# A nanobody against an EXOC6/Sec15 domain protein

Target, an exocyst complex subunit EXOC6/Sec15 C-terminal domain-containing protein from Euteleosteomorpha: MMFEMREQYGEILLKKWNLTFRQVLDQDNFSPIPVATEEEYRQFTSQFPFQDPELDKLPFPKKLPFSEFVPRVYSQLKEFIYACLKYYEDLHLRYASTHTHTHTHTHTYNI

Starting nanobody (VHH): QVQLVETGGGLVQAGGSLRLSCATSGFLVRFYDMGWYRQAPGKERELVASITSGGGTNYADSVKGRFTISRDNAKNTISLEMNSLKPDDTAVYYCNIINSLTPLFDNWGQGTQVTVSS

Backbone model:
Amino acid sequence: MMFEMREQYGEILLKKWNLTFRQVLDQDNFSPIPVATEEEYRQFTSQFPFQDPELDKLPFPKKLPFSEFVPRVYSQLKEFIYACLKYYEDLHLRYASTHTHTHTHTHTYNI
Amino acid sequence: QVQLVETGGGLVQAGGSLRLSCATSGFLVRFYDMGWYRQAPGKERELVASITSGGGTNYADSVKGRFTISRDNAKNTISLEMNSLKPDDTAVYYCNIINSLTPLFDNWGQGTQVTVSS
């Protein structure tokens, strides 16, 4: 029962992620992000693993070689992955506790 | 780590105005649909204003025409301008991401108290 709930919840999370991903695609303009200041530049480039020393050297105003799709998707995907990992860890802890209490009355199972 | 810090609350007479501010860290507000919520004593938290990542706004009927939500992407903040305040607006006000599909944003700030006297 707990494994069945975990699998169904995983499907629900994935469905919610698919909707979020489609919304990000629909809202994106697919154009390089213009940045006028170092603060703006660091706001975007700090959102994901990005290093471009040649771009660092260019004077402002300049354009990033990507649209907001890239840092936005990375940010939301990271949160989705953390949610999935935290949920599965919580279920694992509850499953282990449940099996400790019921182990004397039921067969051990492998999943 | 996501953090949200609400400020700008206080005591004001009916008909008065306040401007709330929400300082955020751990994410960029420009990427999310953001909202202001309020919770009066003994009531559930309710959404009163929202702003999409594209700038579209929506308001609860009870505050429409009196409240204005705004976003400052450069400062990474969300604001709520509240005008023509009524005693029924008395609550703790919170900001957060709305329509989140993840539990990562279950960590609410402490909120800011708004008290409207007659």

The site was helical. The binder's CDR1 lay against target residues Q43, F44, Q47 and the stretch from E68 to E79, while CDR3 reached K16, T20, E79, F80 and A83. Residues are numbered sequentially along each chain, not by an antibody scheme.

All structures and binding effects were computed, not measured. In each round, a script mutated the running best, and the variant was compared with it.

## CDR3 and the end of CDR1

Round 1 tested L101M, which was expected to weaken the complex. The binder's L101 had rested against target K16 and T20, and with methionine the complex could not be modelled reliably. A flexible, unbranched chain may have filled that spot less well.

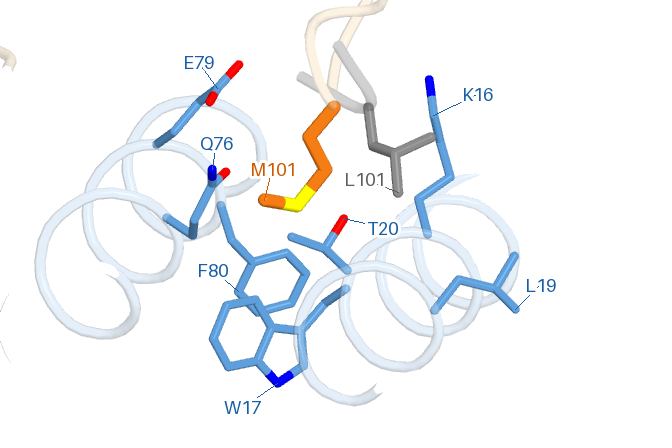
L101M beside target K16, T20 and F80, with the old side chain gray, the new one orange and target residues blue. Throughout, dashed lines are the polar contacts of just the one model drawn; the discussion ignores those that don't recur across predictions.

Round 2 flagged D33T as a possible affinity loss. The binder's D33, in CDR1, had no consistent contact with the target, yet the variant's placement was uncertain. The contacts did not explain this result.

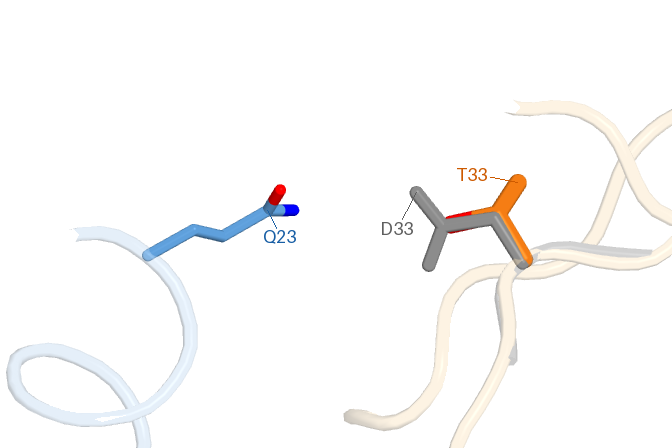
D33T near target Q23, with the variant laid onto the earlier pose.

In round 3, L104E reduced predicted binding. This CDR3 leucine had leaned on target E79, and the variant found no dependable pose. Putting one carboxylate beside another plausibly replaced packing with repulsion.

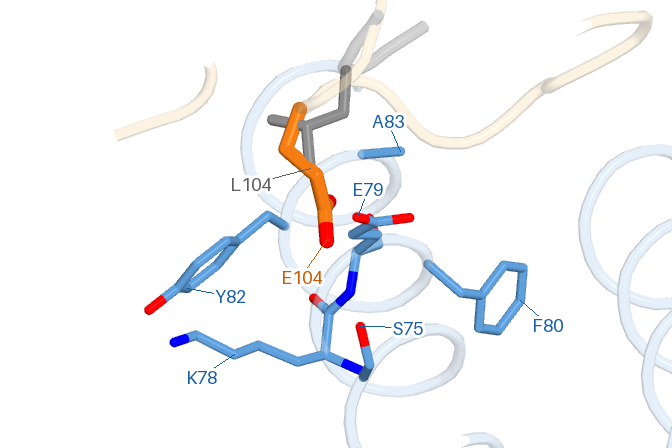
L104E near target K78, E79 and Y82, overlaid on the earlier pose.

For L101F in round 4, the prediction in a word was worse. No clear binding mode emerged to replace the leucine's contacts with target K16 and T20. The larger ring may have been hard to accommodate in the starting design.

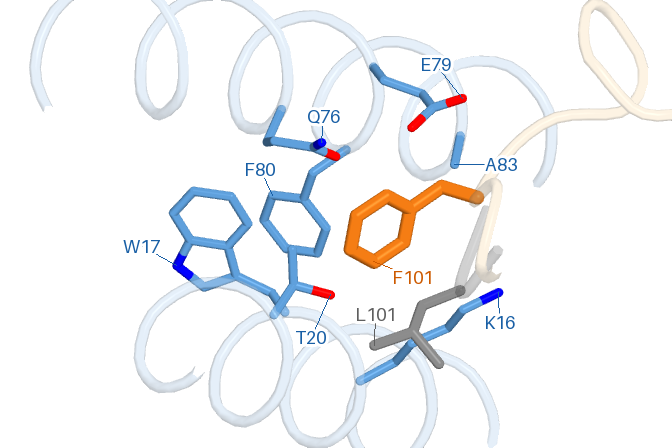
L101F among target K16, W17, T20 and F80.

## CDR1 and CDR2

Round 5 paired F27R with Y32N, and the complex was expected to weaken. In CDR1, F27 had made no lasting contact, whereas Y32 had hydrogen-bonded to target S75 and E79 and lain against Q76 and E79. The variant's pose was unreliable. Asparagine probably lacked tyrosine's reach, but either mutation could have been responsible.

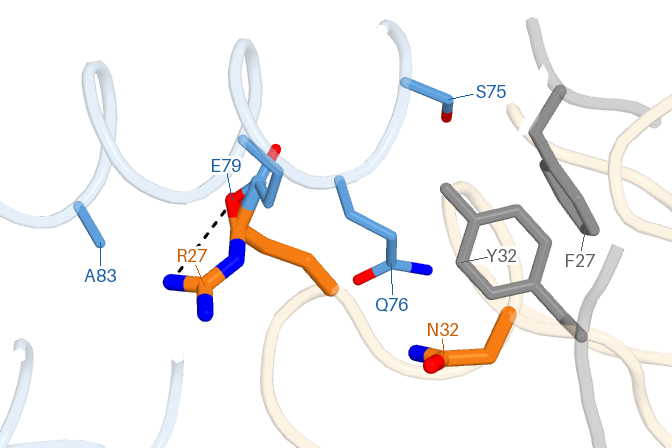
Y32N and F27R with target S75, Q76, E79 and A83.

Round 6 combined D33S and S53F, flagged as a possible affinity loss. The binder's S53, in CDR2, had hydrogen-bonded to target R72, which a phenylalanine side chain cannot do. The variant could not be placed with confidence, and the two effects could not be separated.

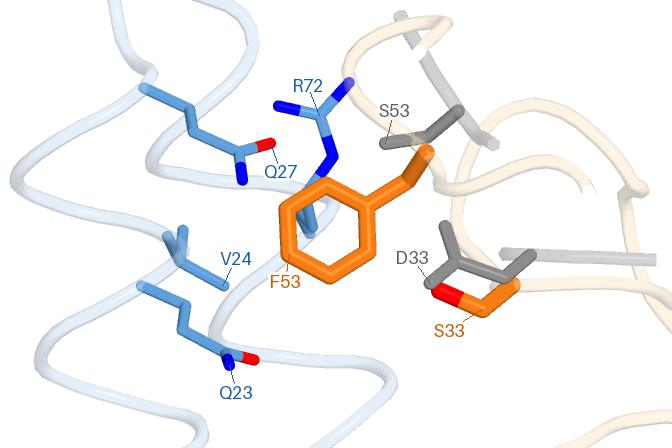
S53F and D33S with target Q23, V24, Q27 and R72.

In round 7, D33S alone reduced predicted binding and left the pose uncertain, so the previous loss could not be pinned on S53F. With both serine and threonine disfavored, the binder's D33 may have contributed indirectly, through charge or loop shape.

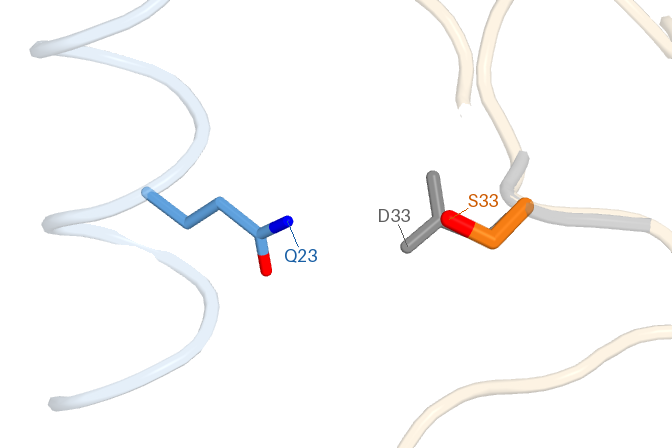
D33S near target Q23, superimposed on the earlier pose.

Round 8 tried L28I, and the computed verdict was worse. This CDR1 leucine had sat against target Q43 and Q47, while its isomer gave no trustworthy pose. Branching closer to the backbone may have disturbed the fit.

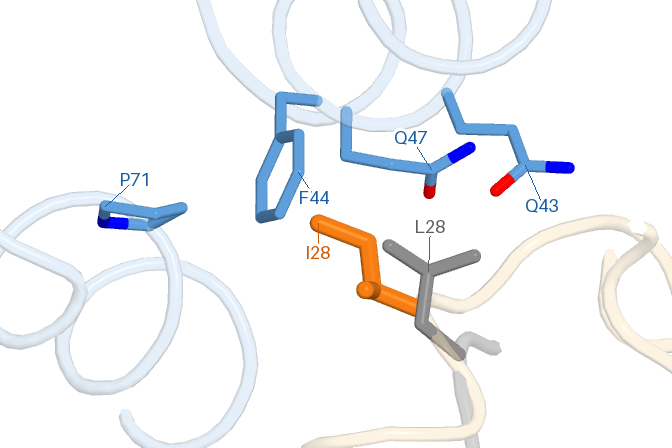
L28I beside target Q43, F44, Q47 and P71.

Round 9 introduced F31W, which was expected to strengthen the complex greatly. The binder's F31 had contacted target F44, E68, P71 and R72, with a backbone hydrogen bond to R72. W31 still lay against F44, P71 and R72, reached Q47 and S75, and hydrogen-bonded to E68, while the backbone bond was now with Q76. In CDR3, L101 also gained contact with target F80.

The indole's broader surface and NH donor probably suited a pocket with both nonpolar walls and an acidic residue. This variant became the running best.

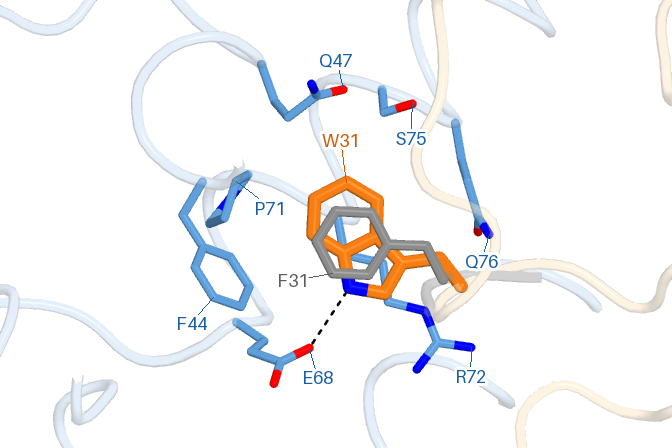
F31W among target F44, Q47, E68, P71, R72, S75 and Q76.

## Around target E79, K86 and F44

Round 10 made S100R and F105Y in CDR3, flagged as a possible no-op for affinity. R100 formed a salt bridge with target E79 where serine had made a hydrogen bond. Y105 settled against target K86, whereas phenylalanine had only grazed Y82 and K86. The cost of desolvating polar groups may have offset these contacts, and neither mutation was kept.

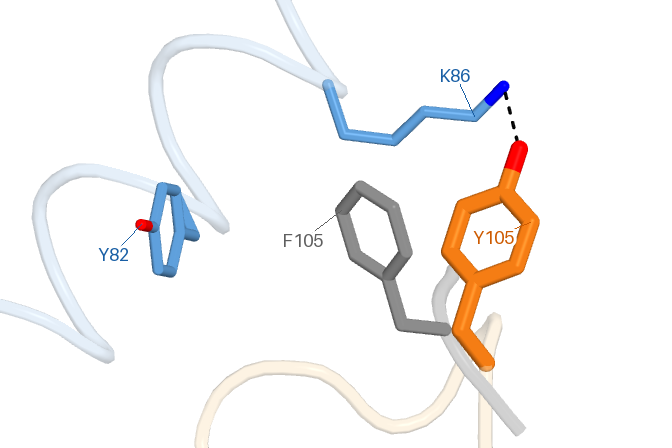
F105Y beside target Y82 and K86.

In round 11, W31S with T102R sharply reduced predicted binding, leaving no credible pose. Serine could hardly fill the tryptophan's pocket between target F44 and R72, a likely cause. However, arginine also brought bulk and charge where the binder's T102 had met target E79 and A83, and could have contributed.

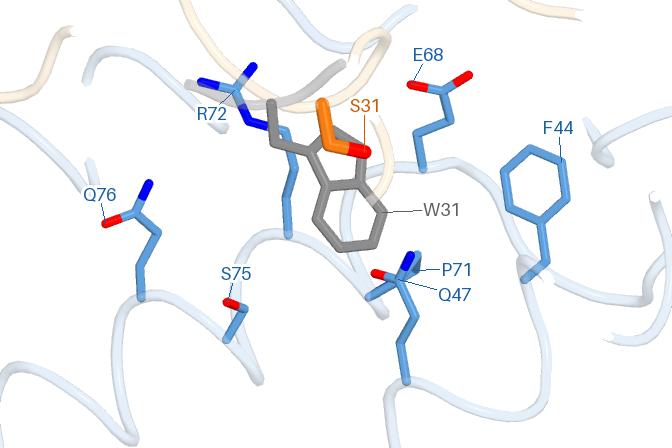
W31S with target F44, E68, P71 and R72.

Round 12 joined L28M and W31Q, and the prediction was far worse. The binder's L28 and W31 had both rested on target F44 and Q47, and without them the pose was unresolved. Glutamine can donate a hydrogen bond but lacks the indole's broad face. That may have mattered, although L28M confounded the comparison.

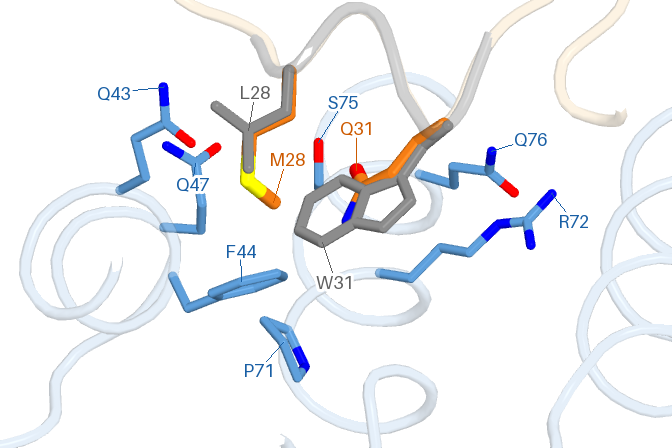
W31Q and L28M near target Q43, F44, Q47 and P71, laid onto the earlier pose.

## The K16–F80 patch and the flanks of the site

Round 13 combined F27L and L101F, which were expected to strengthen the complex. Binder position 27 only brushed target Q47, before and after. L101 had contacted target K16, E79 and F80, and F101 extended this to W17 and T20. The backbone hydrogen bond from position 101 to E79 disappeared, as did the packing of binder T102 against E79.

Both mutations entered the running best. Wider aromatic packing was a plausible explanation, but L101F alone had lost in round 4. Its value therefore seemed to depend on W31, L27 or both, unless F27L itself supplied the gain.

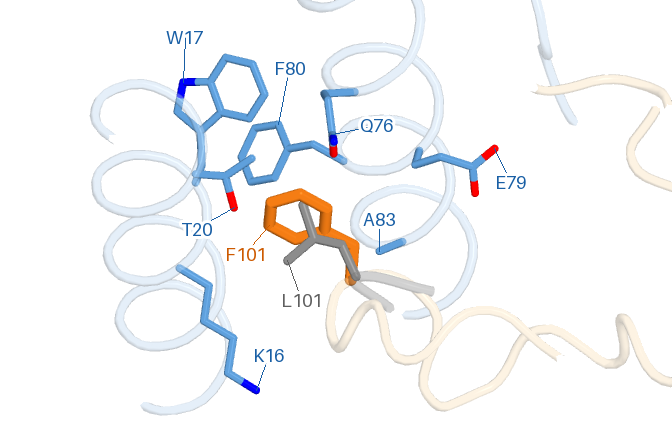
L101F with target K16, W17, T20, E79 and F80.

Round 14 flagged T102D as a possible affinity gain. The CDR3 threonine had only skimmed target E79 and A83, whereas aspartate lay against target K86 and formed a salt bridge with it. A marginal contact had become a complementary charge pair, the likely source of the gain. D102 was carried forward.

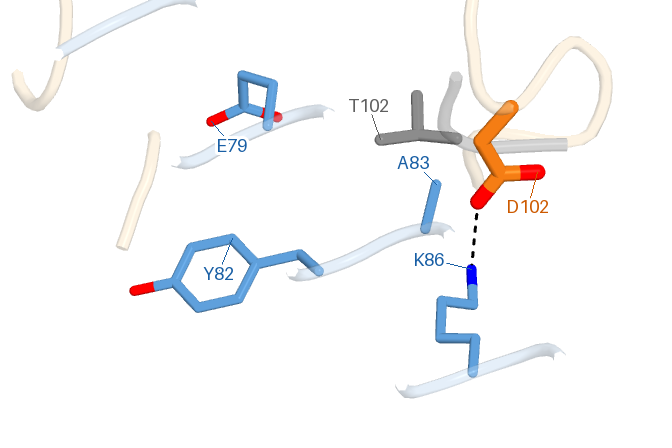
T102D with target E79, Y82, A83 and K86.

In round 15, L27N greatly reduced predicted binding, and no convincing pose remained. The binder's L27 had made only glancing contact with target Q47 and S75, too little to explain the loss. A hydrophobic residue here may have supported the shape of CDR1.

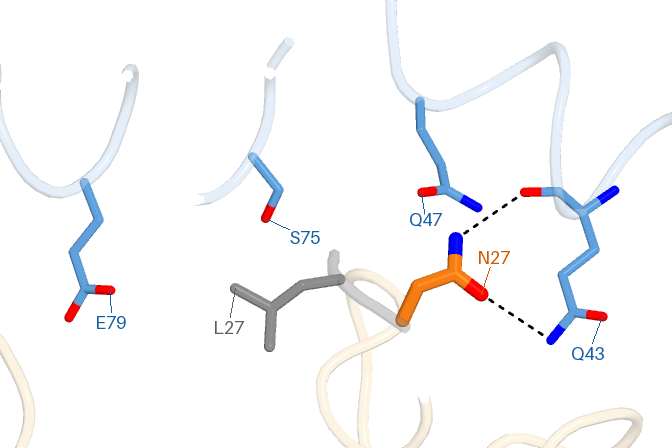
L27N near target Q43, Q47, S75 and E79.

For G26Y in round 16, the computed verdict was neutral. This CDR1 glycine had grazed target Q47, and tyrosine added only faint contact with K78 and E79. The ring probably buried too little surface to help, and the running best stood.

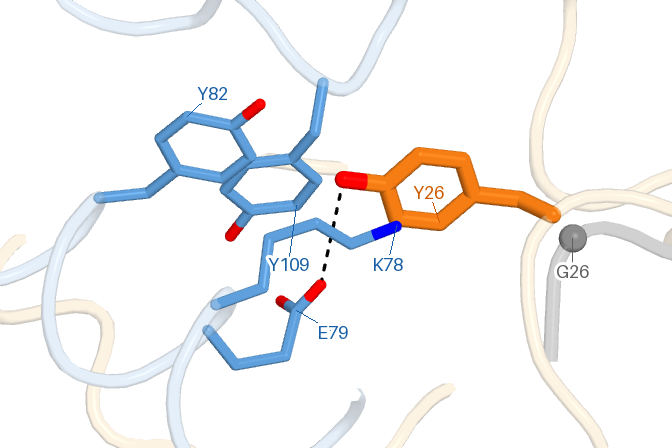
G26Y near target K78, E79, Y82 and Y109.

Round 17 paired S100N with F101G, which were expected to weaken the complex severely. The binder's S100 had a backbone hydrogen bond to target K16, and F101 had covered the patch around W17 and F80. The variant could not be positioned reliably. Glycine would empty that patch and loosen CDR3, though S100N may have shared the blame.

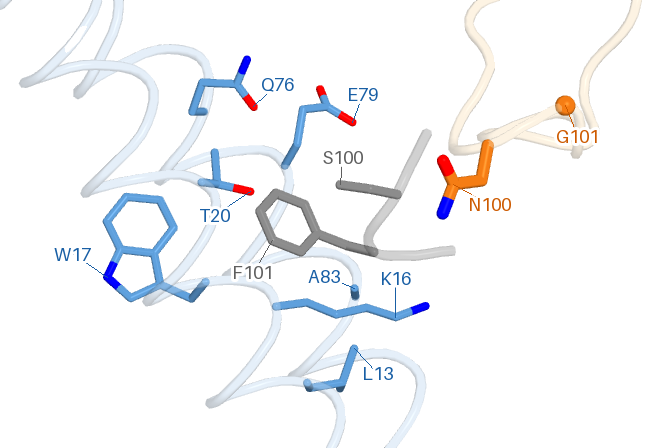
F101G and S100N near target K16, W17, T20 and E79, overlaid on the earlier pose.

## The whole interface

The best design overall came from round 14 and carried F27L, F31W, L101F and T102D. It was predicted to bind far better than the start, with a confidently modelled interface.

Final nanobody: QVQLVETGGGLVQAGGSLRLSCATSGLLVRWYDMGWYRQAPGKERELVASITSGGGTNYADSVKGRFTISRDNAKNTISLEMNSLKPDDTAVYYCNIINSFDPLFDNWGQGTQVTVSS

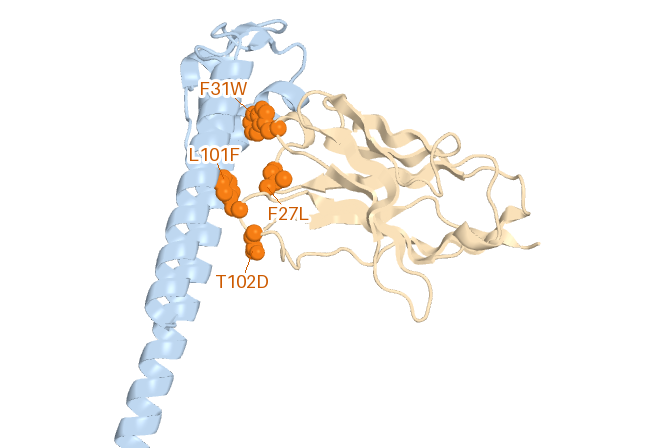
The final complex, with the target pale blue, the binder pale orange and side chains that differ from the start as orange spheres.

## What the target wants from a binder

In CDR1, the predictions favored tryptophan at binder position 31, filling the pocket at target F44, P71 and R72 and hydrogen-bonding to E68. Around it, the best design retained L28 against target Q43, F44 and Q47, R30 in a salt bridge with E68, and Y32 against S75, Q76 and E79. Framework A74 added a backbone hydrogen bond to target Q43.

In CDR3, they favored phenylalanine at 101 over target K16, W17, T20 and F80, though only in the company of W31 and L27, and aspartate at 102 facing target K86. Binder N99 hydrogen-bonded to target E79, and S100 made a backbone hydrogen bond with K16.

The predictions argued against a polar residue at binder position 27, replacing D33 with serine or threonine, isoleucine at 28 and glutamate at 104 beside target E79. Variants that shrank the rings at 31, 32 or 101 also lost, although each carried another mutation. Extra contacts at 26, or at 100 and 105 together, brought no clear predicted benefit.